# Side-chain changes in a minibinder against a MarR family regulator

This site asks a binder to accommodate charge and exclude water at once. The target, a MarR family transcriptional regulator from Chloroflexota, presents an arginine-rich helical surface together with a patch of nonpolar side chains. All structures and outcomes here are computed predictions, untested by experiment.

Target sequence: MTITPARTQRKPDRAQRKSGIRGTTSFLFVQVARRHRKRAGELLGELGLHLGQEMILEALWTRGALSQSELAEHAGVRRATMTVALRPLEKAGLIERTCDPDDLRIMRVVATEKSLTLRPKVYAAWGKLNQEMISGLDPDERRTFERVLRKVRNSLRDHTT

Starting binder, 77 residues: GEEIREEVERKMEEYKQAPDPEKGYDQAVDEIQERLARLVKSGEITEKEREELEKIMEEKANPPESYVADYMAGFLQ

Backbone model:
Amino acid sequence: MTITPARTQRKPDRAQRKSGIRGTTSFLFVQVARRHRKRAGELLGELGLHLGQEMILEALWTRGALSQSELAEHAGVRRATMTVALRPLEKAGLIERTCDPDDLRIMRVVATEKSLTLRPKVYAAWGKLNQEMISGLDPDERRTFERVLRKVRNSLRDHTT
Amino acid sequence: GEEIREEVERKMEEYKQAPDPEKGYDQAVDEIQERLARLVKSGEITEKEREELEKIMEEKANPPESYVADYMAGFLQ
């Protein structure tokens, strides 16, 4: 014979739970960033591209031939990292790499004619991503969103220097 | 008008000479948007004219190279 003890009910106070990581605005931002990255990867993946490769191609489409060192500087990565990133694009026939005729130590990178068929599709994919991201926002909310995103980016930079 | 368009174009270029071009760029965008909002509220421009000026701001946008590099490095490394 057992008697169930009386249960005490404690209602958690919102203030008592706000200290957790999962309740922070910063954690919400992580979730937004992950969803954006996943969707961008899906849309570019339909074109056979990994994230970041579209910006390599855009640099070549807009600036013409660039050295691997110039591309690495543009991408904020070491030259060795850029060399690895370029291999799949070369294998897919989207870029060509040749030695600079004036200095054989310099590798020149050019976008191929095949890659030009992707250019409008890359822009359309980014446009679709942007439209999906803002689809639930009215024009004033969109403007506010852009403004506060810039403020947050600046705040994070100011505190990390 | 034409004076507002010239102001937008000028601000999108002048940030490059600021001591901190990243802050200067973001400040220029904020100042343009704030001014455009006031001009719509006062009736000096229409919402359609505001949208056209925002397109000019976007077309003249040349954000600091560090912003482009931040994006690319995040996915290439």

Mutations always refer to the binder. Each mutant is built on, and compared with, the baseline, meaning the best design so far.

## V29→I and K60→G

Predicted affinity decreases relative to the baseline. V29, in helix 2, rests against target R150, while K60, in helix 3, has no lasting partner on the target. The mutant cannot be placed reliably. Glycine may weaken helix 3, but its effect is not separable from that of the larger isoleucine.

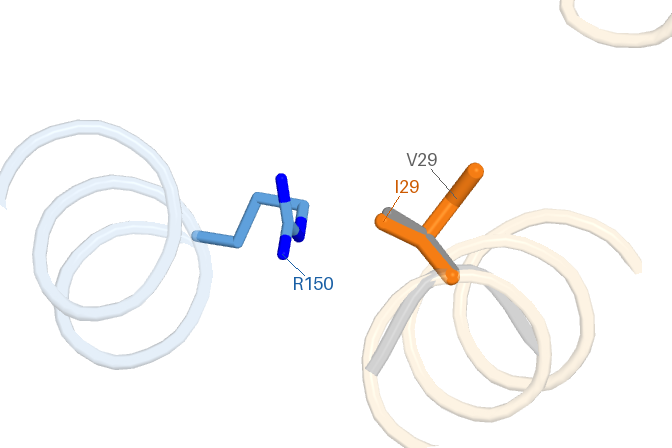
V29→I overlaid on the baseline pose near target R150, with the old side chain gray, the new one orange and target residues blue. Only one of the repeated predictions is pictured each time, with dashes for its possible hydrogen bonds; the text goes by what most predictions agree on, which may be fewer bonds.

## V29→I and A73→S

These mutations likely make a looser binder. A73, in helix 4, forms a main-chain hydrogen bond with target A75, which serine could in principle retain. The mutant's position is nevertheless uncertain, and the original contacts do not explain why.

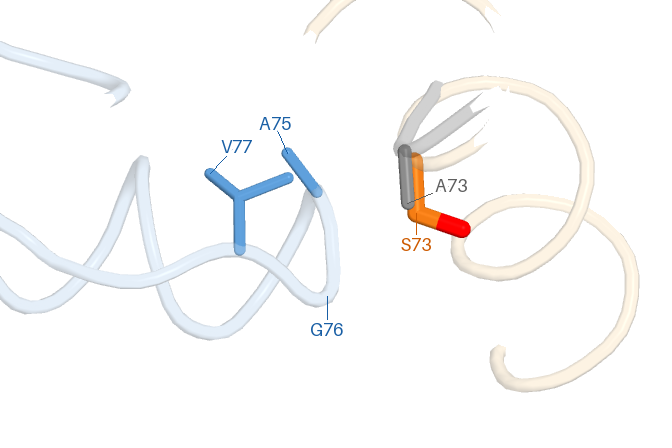
A73→S beside target A75, G76 and V77.

## V29→I and F75→Y

Predicted binding is worse than that of the baseline. F75, in helix 4, lies against target R37 and L51, and tyrosine adds only a hydroxyl to its ring. No dependable pose emerges. V29→I is common to the mutants so far, but has not been tested alone.

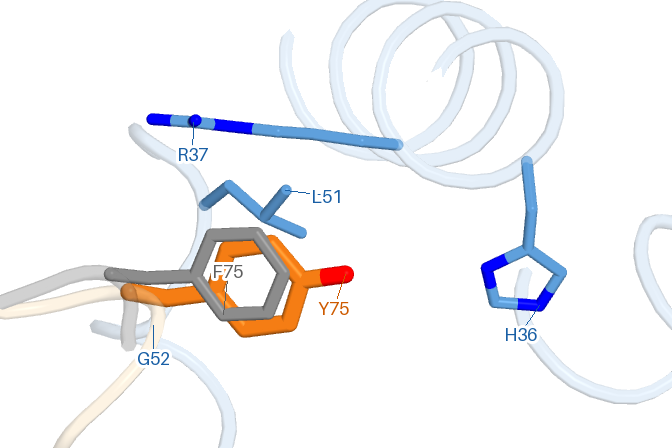
F75→Y among target H36, R37, L51 and G52.

## V29→E, E65→D and Q77→Y

The modelled affinity is lower. In the baseline, E65 in helix 4 forms a salt bridge with target R63 and a hydrogen bond with target H74, and the terminal Q77 touches target V77. Aspartate may lack the reach for this, and any attraction between E29 and target R150 goes unseen because the complex is poorly defined.

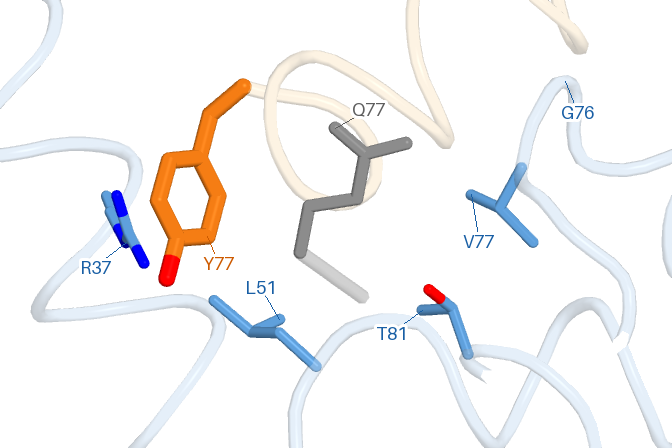
Q77→Y overlaid on the baseline pose near target R37, L51, V77 and T81.

## D20→S, E22→S and R50→E

This mutant is dropped, with weaker binding predicted. D20, in a loop, and E22, in helix 2, both form salt bridges with target R157, which serine cannot do. R50, in helix 3, lies against target R143 despite their like charges. Glutamate might seem a better partner there, yet the combination has no reliable placement.

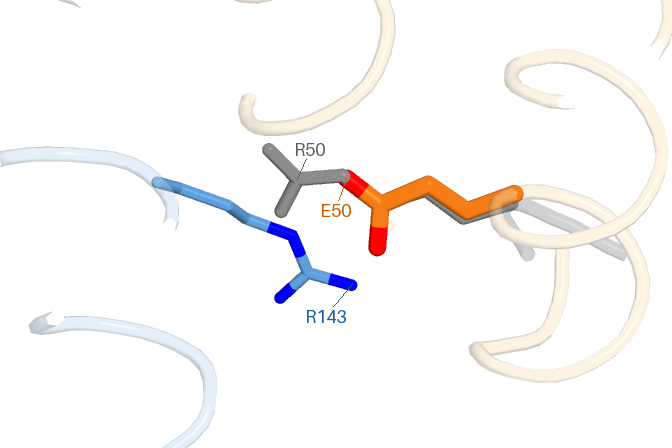
R50→E overlaid on the baseline pose beside target R143.

## E58→Y and D70→E

Predicted affinity roughly matches the baseline, which stands. E58, in helix 3, has no persistent target contact, whereas Y58 leans on target E146 and hydrogen-bonds to it. Binder D26 also gains a salt bridge with target R150, and position 70 remains unengaged. Added contacts need not bring a net gain.

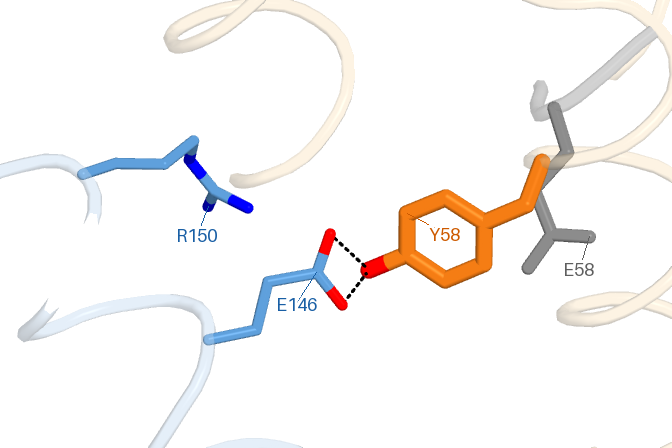
E58→Y near target E146 and R150.

## G74→L and F75→Y

This pair likely makes a far tighter binder and becomes the baseline. In helix 4, Y75 keeps the ring's contacts with target R37 and L51. G74 only grazes target R37, and L74 has no consistent partner. Elsewhere, binder Y67 gains a hydrogen bond to target R153, and binder K23 eases away from the like-charged target R157.

Leucine favors a helix more than glycine does and may steady this segment. Neither mutation is isolated, however, and F75→Y also appears in an earlier, poorer mutant.

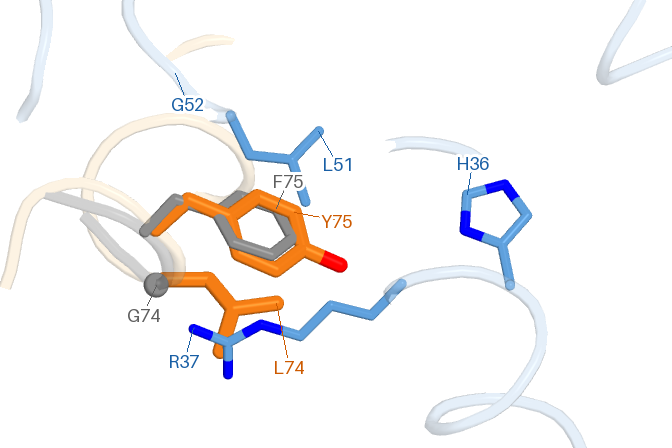
G74→L and F75→Y near target H36, R37, L51 and G52.

## E22→L, R50→H and E51→P

Predicted binding is far worse, and the pose becomes uncertain. Leucine cannot keep the salt bridge from E22 to target R157, and histidine shortens the side chain facing target R143. E51 only brushes target P139 and R143, but proline there could disrupt helix 3.

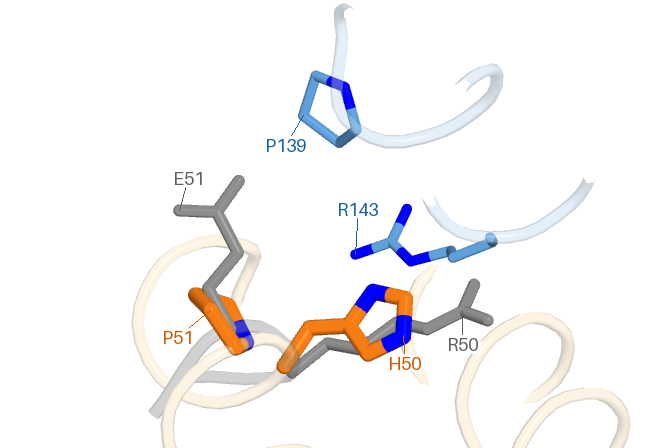
R50→H and E51→P overlaid on the baseline pose near target P139 and R143.

## E58→Y and A73→S

The computed affinity is lower than the baseline's. Y58 replaces a like-charge approach to target E146 with a hydrogen bond, and S73 retains the main-chain bond to target A75. These seemingly benign changes do not account for the decline.

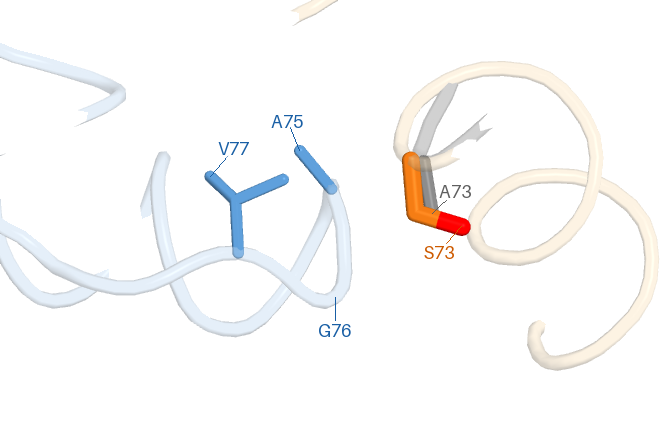
A73→S next to target A75, G76 and V77.

## E51→T and Y71→S

This mutant is dropped, as its predicted binding is far weaker. Y71, in helix 4, nestles against target M55 and W126 and hydrogen-bonds to target E54. S71 merely skims target M55, while position 51 stays marginal.

Binder Y75 picks up target M55 and W126, and binder L74 gains a backbone hydrogen bond to target R37, but binder Y67 loses its bond to target R153. Removal of the Y71 ring is the likeliest cause, since serine cannot fill the same space.

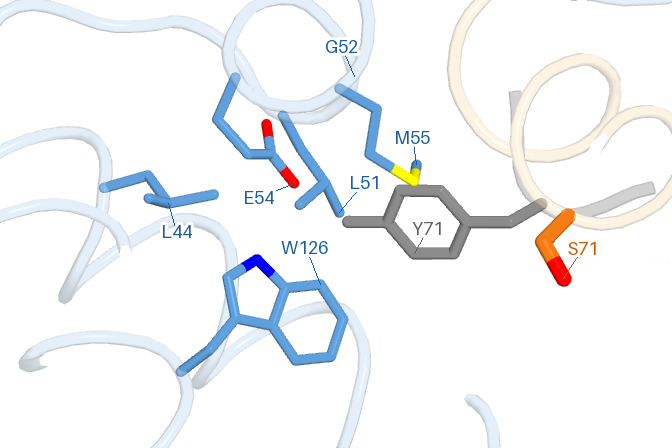
Y71→S among target L51, E54, M55 and W126.

## R50→D and Y67→K

Predicted affinity decreases sharply, with no trustworthy pose. Y67, in helix 4, both supports and hydrogen-bonds to target R153, and lysine would bring a positive charge to that arginine. Aspartate at 50, though complementary to target R143, does not rescue the pair.

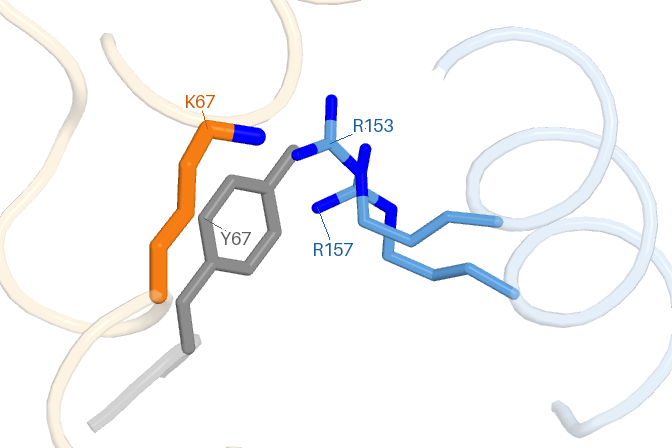
Y67→K near target R153 and R157.

## Y67→F, Y75→D and L76→D

These mutations likely make a far looser binder, whose placement is unresolved. F67 lacks the hydroxyl for bonding to target R153. Y75 covers target R37 and L51, and L76, just beyond helix 4, sits against target G52 and I56. Aspartates would probably be costly to bury on this largely nonpolar surface.

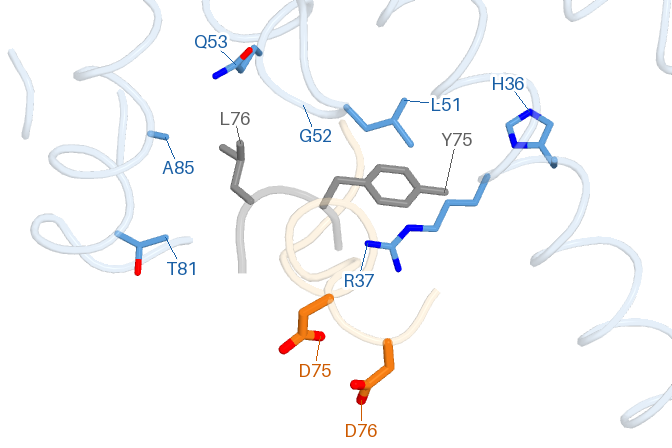
Y75→D and L76→D overlaid on the baseline pose near target R37, L51, G52 and Q53.

## V29→I, R38→E and A73→S

Predicted binding is better, and this mutant becomes the baseline. I29 rests on target R150 as valine does, and S73 keeps the main-chain bond to target A75. Position 38, in helix 2, has no stable target contact with either side chain.

The contacts therefore do not explain the gain. R38→E makes the binder more negative, which may suit the target's arginines, but it is not tested alone. V29→I and A73→S fare worse together on the starting design, so their surroundings appear to matter.

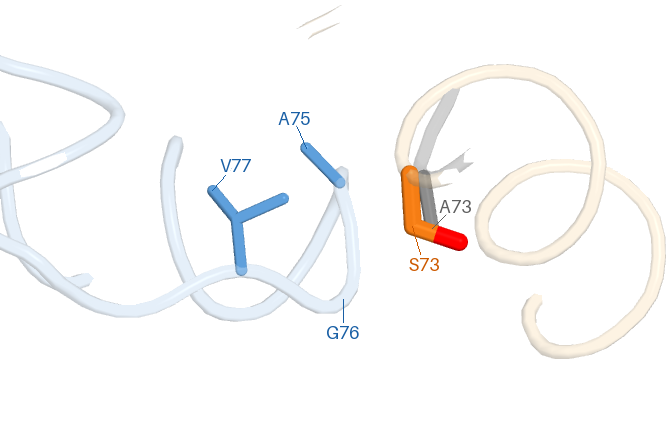
A73→S alongside target A75, G76 and V77.

## D26→E and A69→Y

The modelled affinity is far lower, and no credible pose results. D26, in helix 2, lies against target R150 and forms a salt bridge with target R153, a geometry that longer glutamate might disturb. A69, in helix 4, just meets target H74, A75 and G76, where tyrosine may be too bulky.

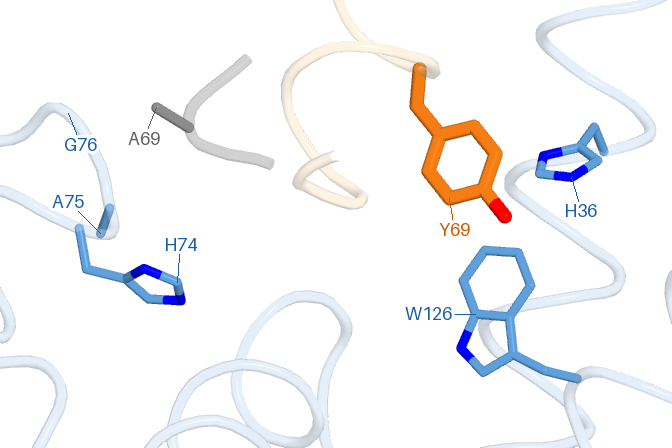
A69→Y overlaid on the baseline pose near target H74, A75 and G76.

## D20→G, R50→Q and Y71→E

This mutant is dropped, with much weaker binding predicted and an ill-defined complex. Glycine forfeits the salt bridge to target R157, and glutamine alters the side chain against target R143. E71 would put a carboxylate near target E54, M55 and W126. As with serine, loss of the Y71 ring plausibly contributes.

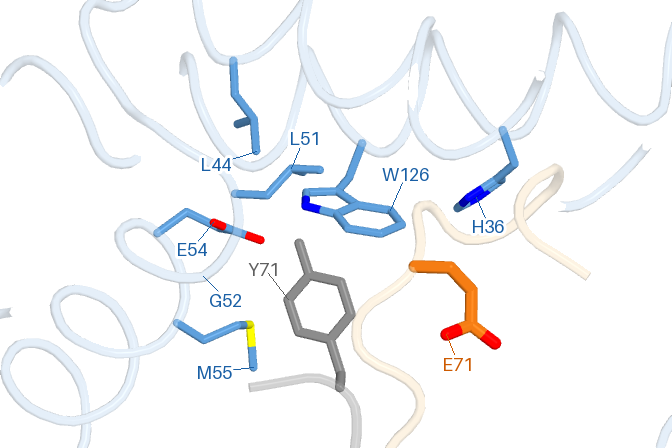
Y71→E overlaid on the baseline pose among target L51, E54, M55 and W126.

## K23→R, E47→Y and A69→E

Predicted affinity decreases greatly. Where K23 in helix 2 makes only glancing contact, R23 forms a salt bridge with target D158 but also approaches the like-charged target R157. Y47, in helix 3, loses the salt bridge from E47 to target R143. E69 presses on target G76, the binder shifts, and its V68 leaves target H74. Lost charge pairing and crowding at 69 may both contribute.

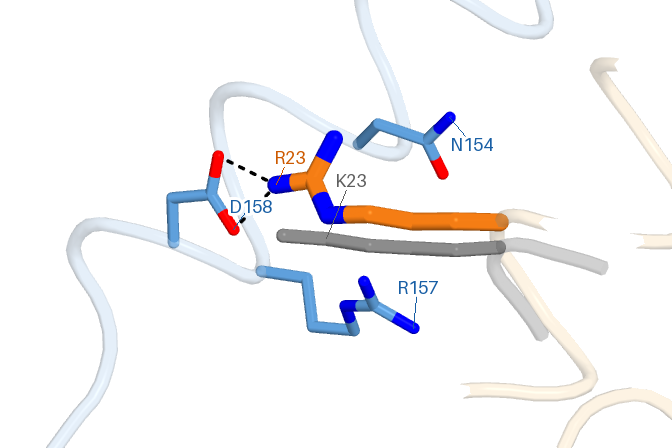
K23→R near target N154, R157 and D158.

## The best design and what the target favors

The best design carries V29→I, R38→E, A73→S, G74→L and F75→Y. It has a confidently modelled interface and is predicted to bind far better than the starting design.

Final sequence: GEEIREEVERKMEEYKQAPDPEKGYDQAIDEIQERLAELVKSGEITEKEREELEKIMEEKANPPESYVADYMSLYLQ

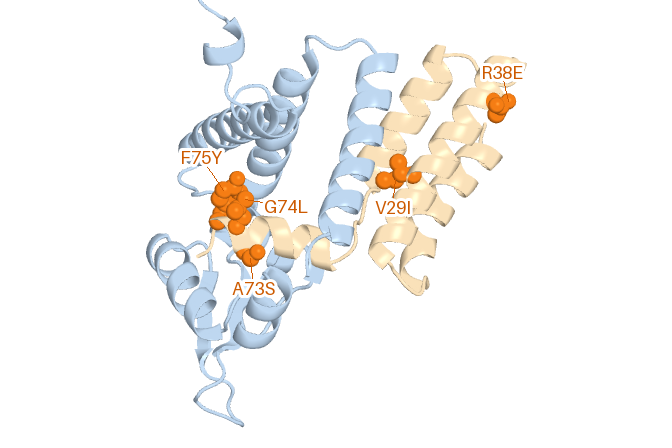
The final complex, with the target pale blue, the binder pale orange and side chains that differ from the start as orange spheres.

The predictions favor acidic side chains along the target's arginines: binder D20 and E22 at target R157, D26 at target R153, D30 at target R150, and E47 and E54 at target R143. Charge alone is an incomplete guide, since every mutant replacing binder R50 fares worse, although each carries other mutations.

Helix 4 and the tail supply the aromatic and nonpolar contacts. The predictions favor binder Y67 against target R153, Y71 against target E54, M55 and W126, M72 against target M55 and I56, Y75 against target R37 and L51, and L76 against target G52 and I56. The largest gain comes with L74 and Y75 together.

They disfavor small or charged replacements for these anchors, larger side chains at binder position 69, proline within helix 3, and removal of the acids that pair with arginines. Because mutations are tested only in combination, each of these preferences remains an inference.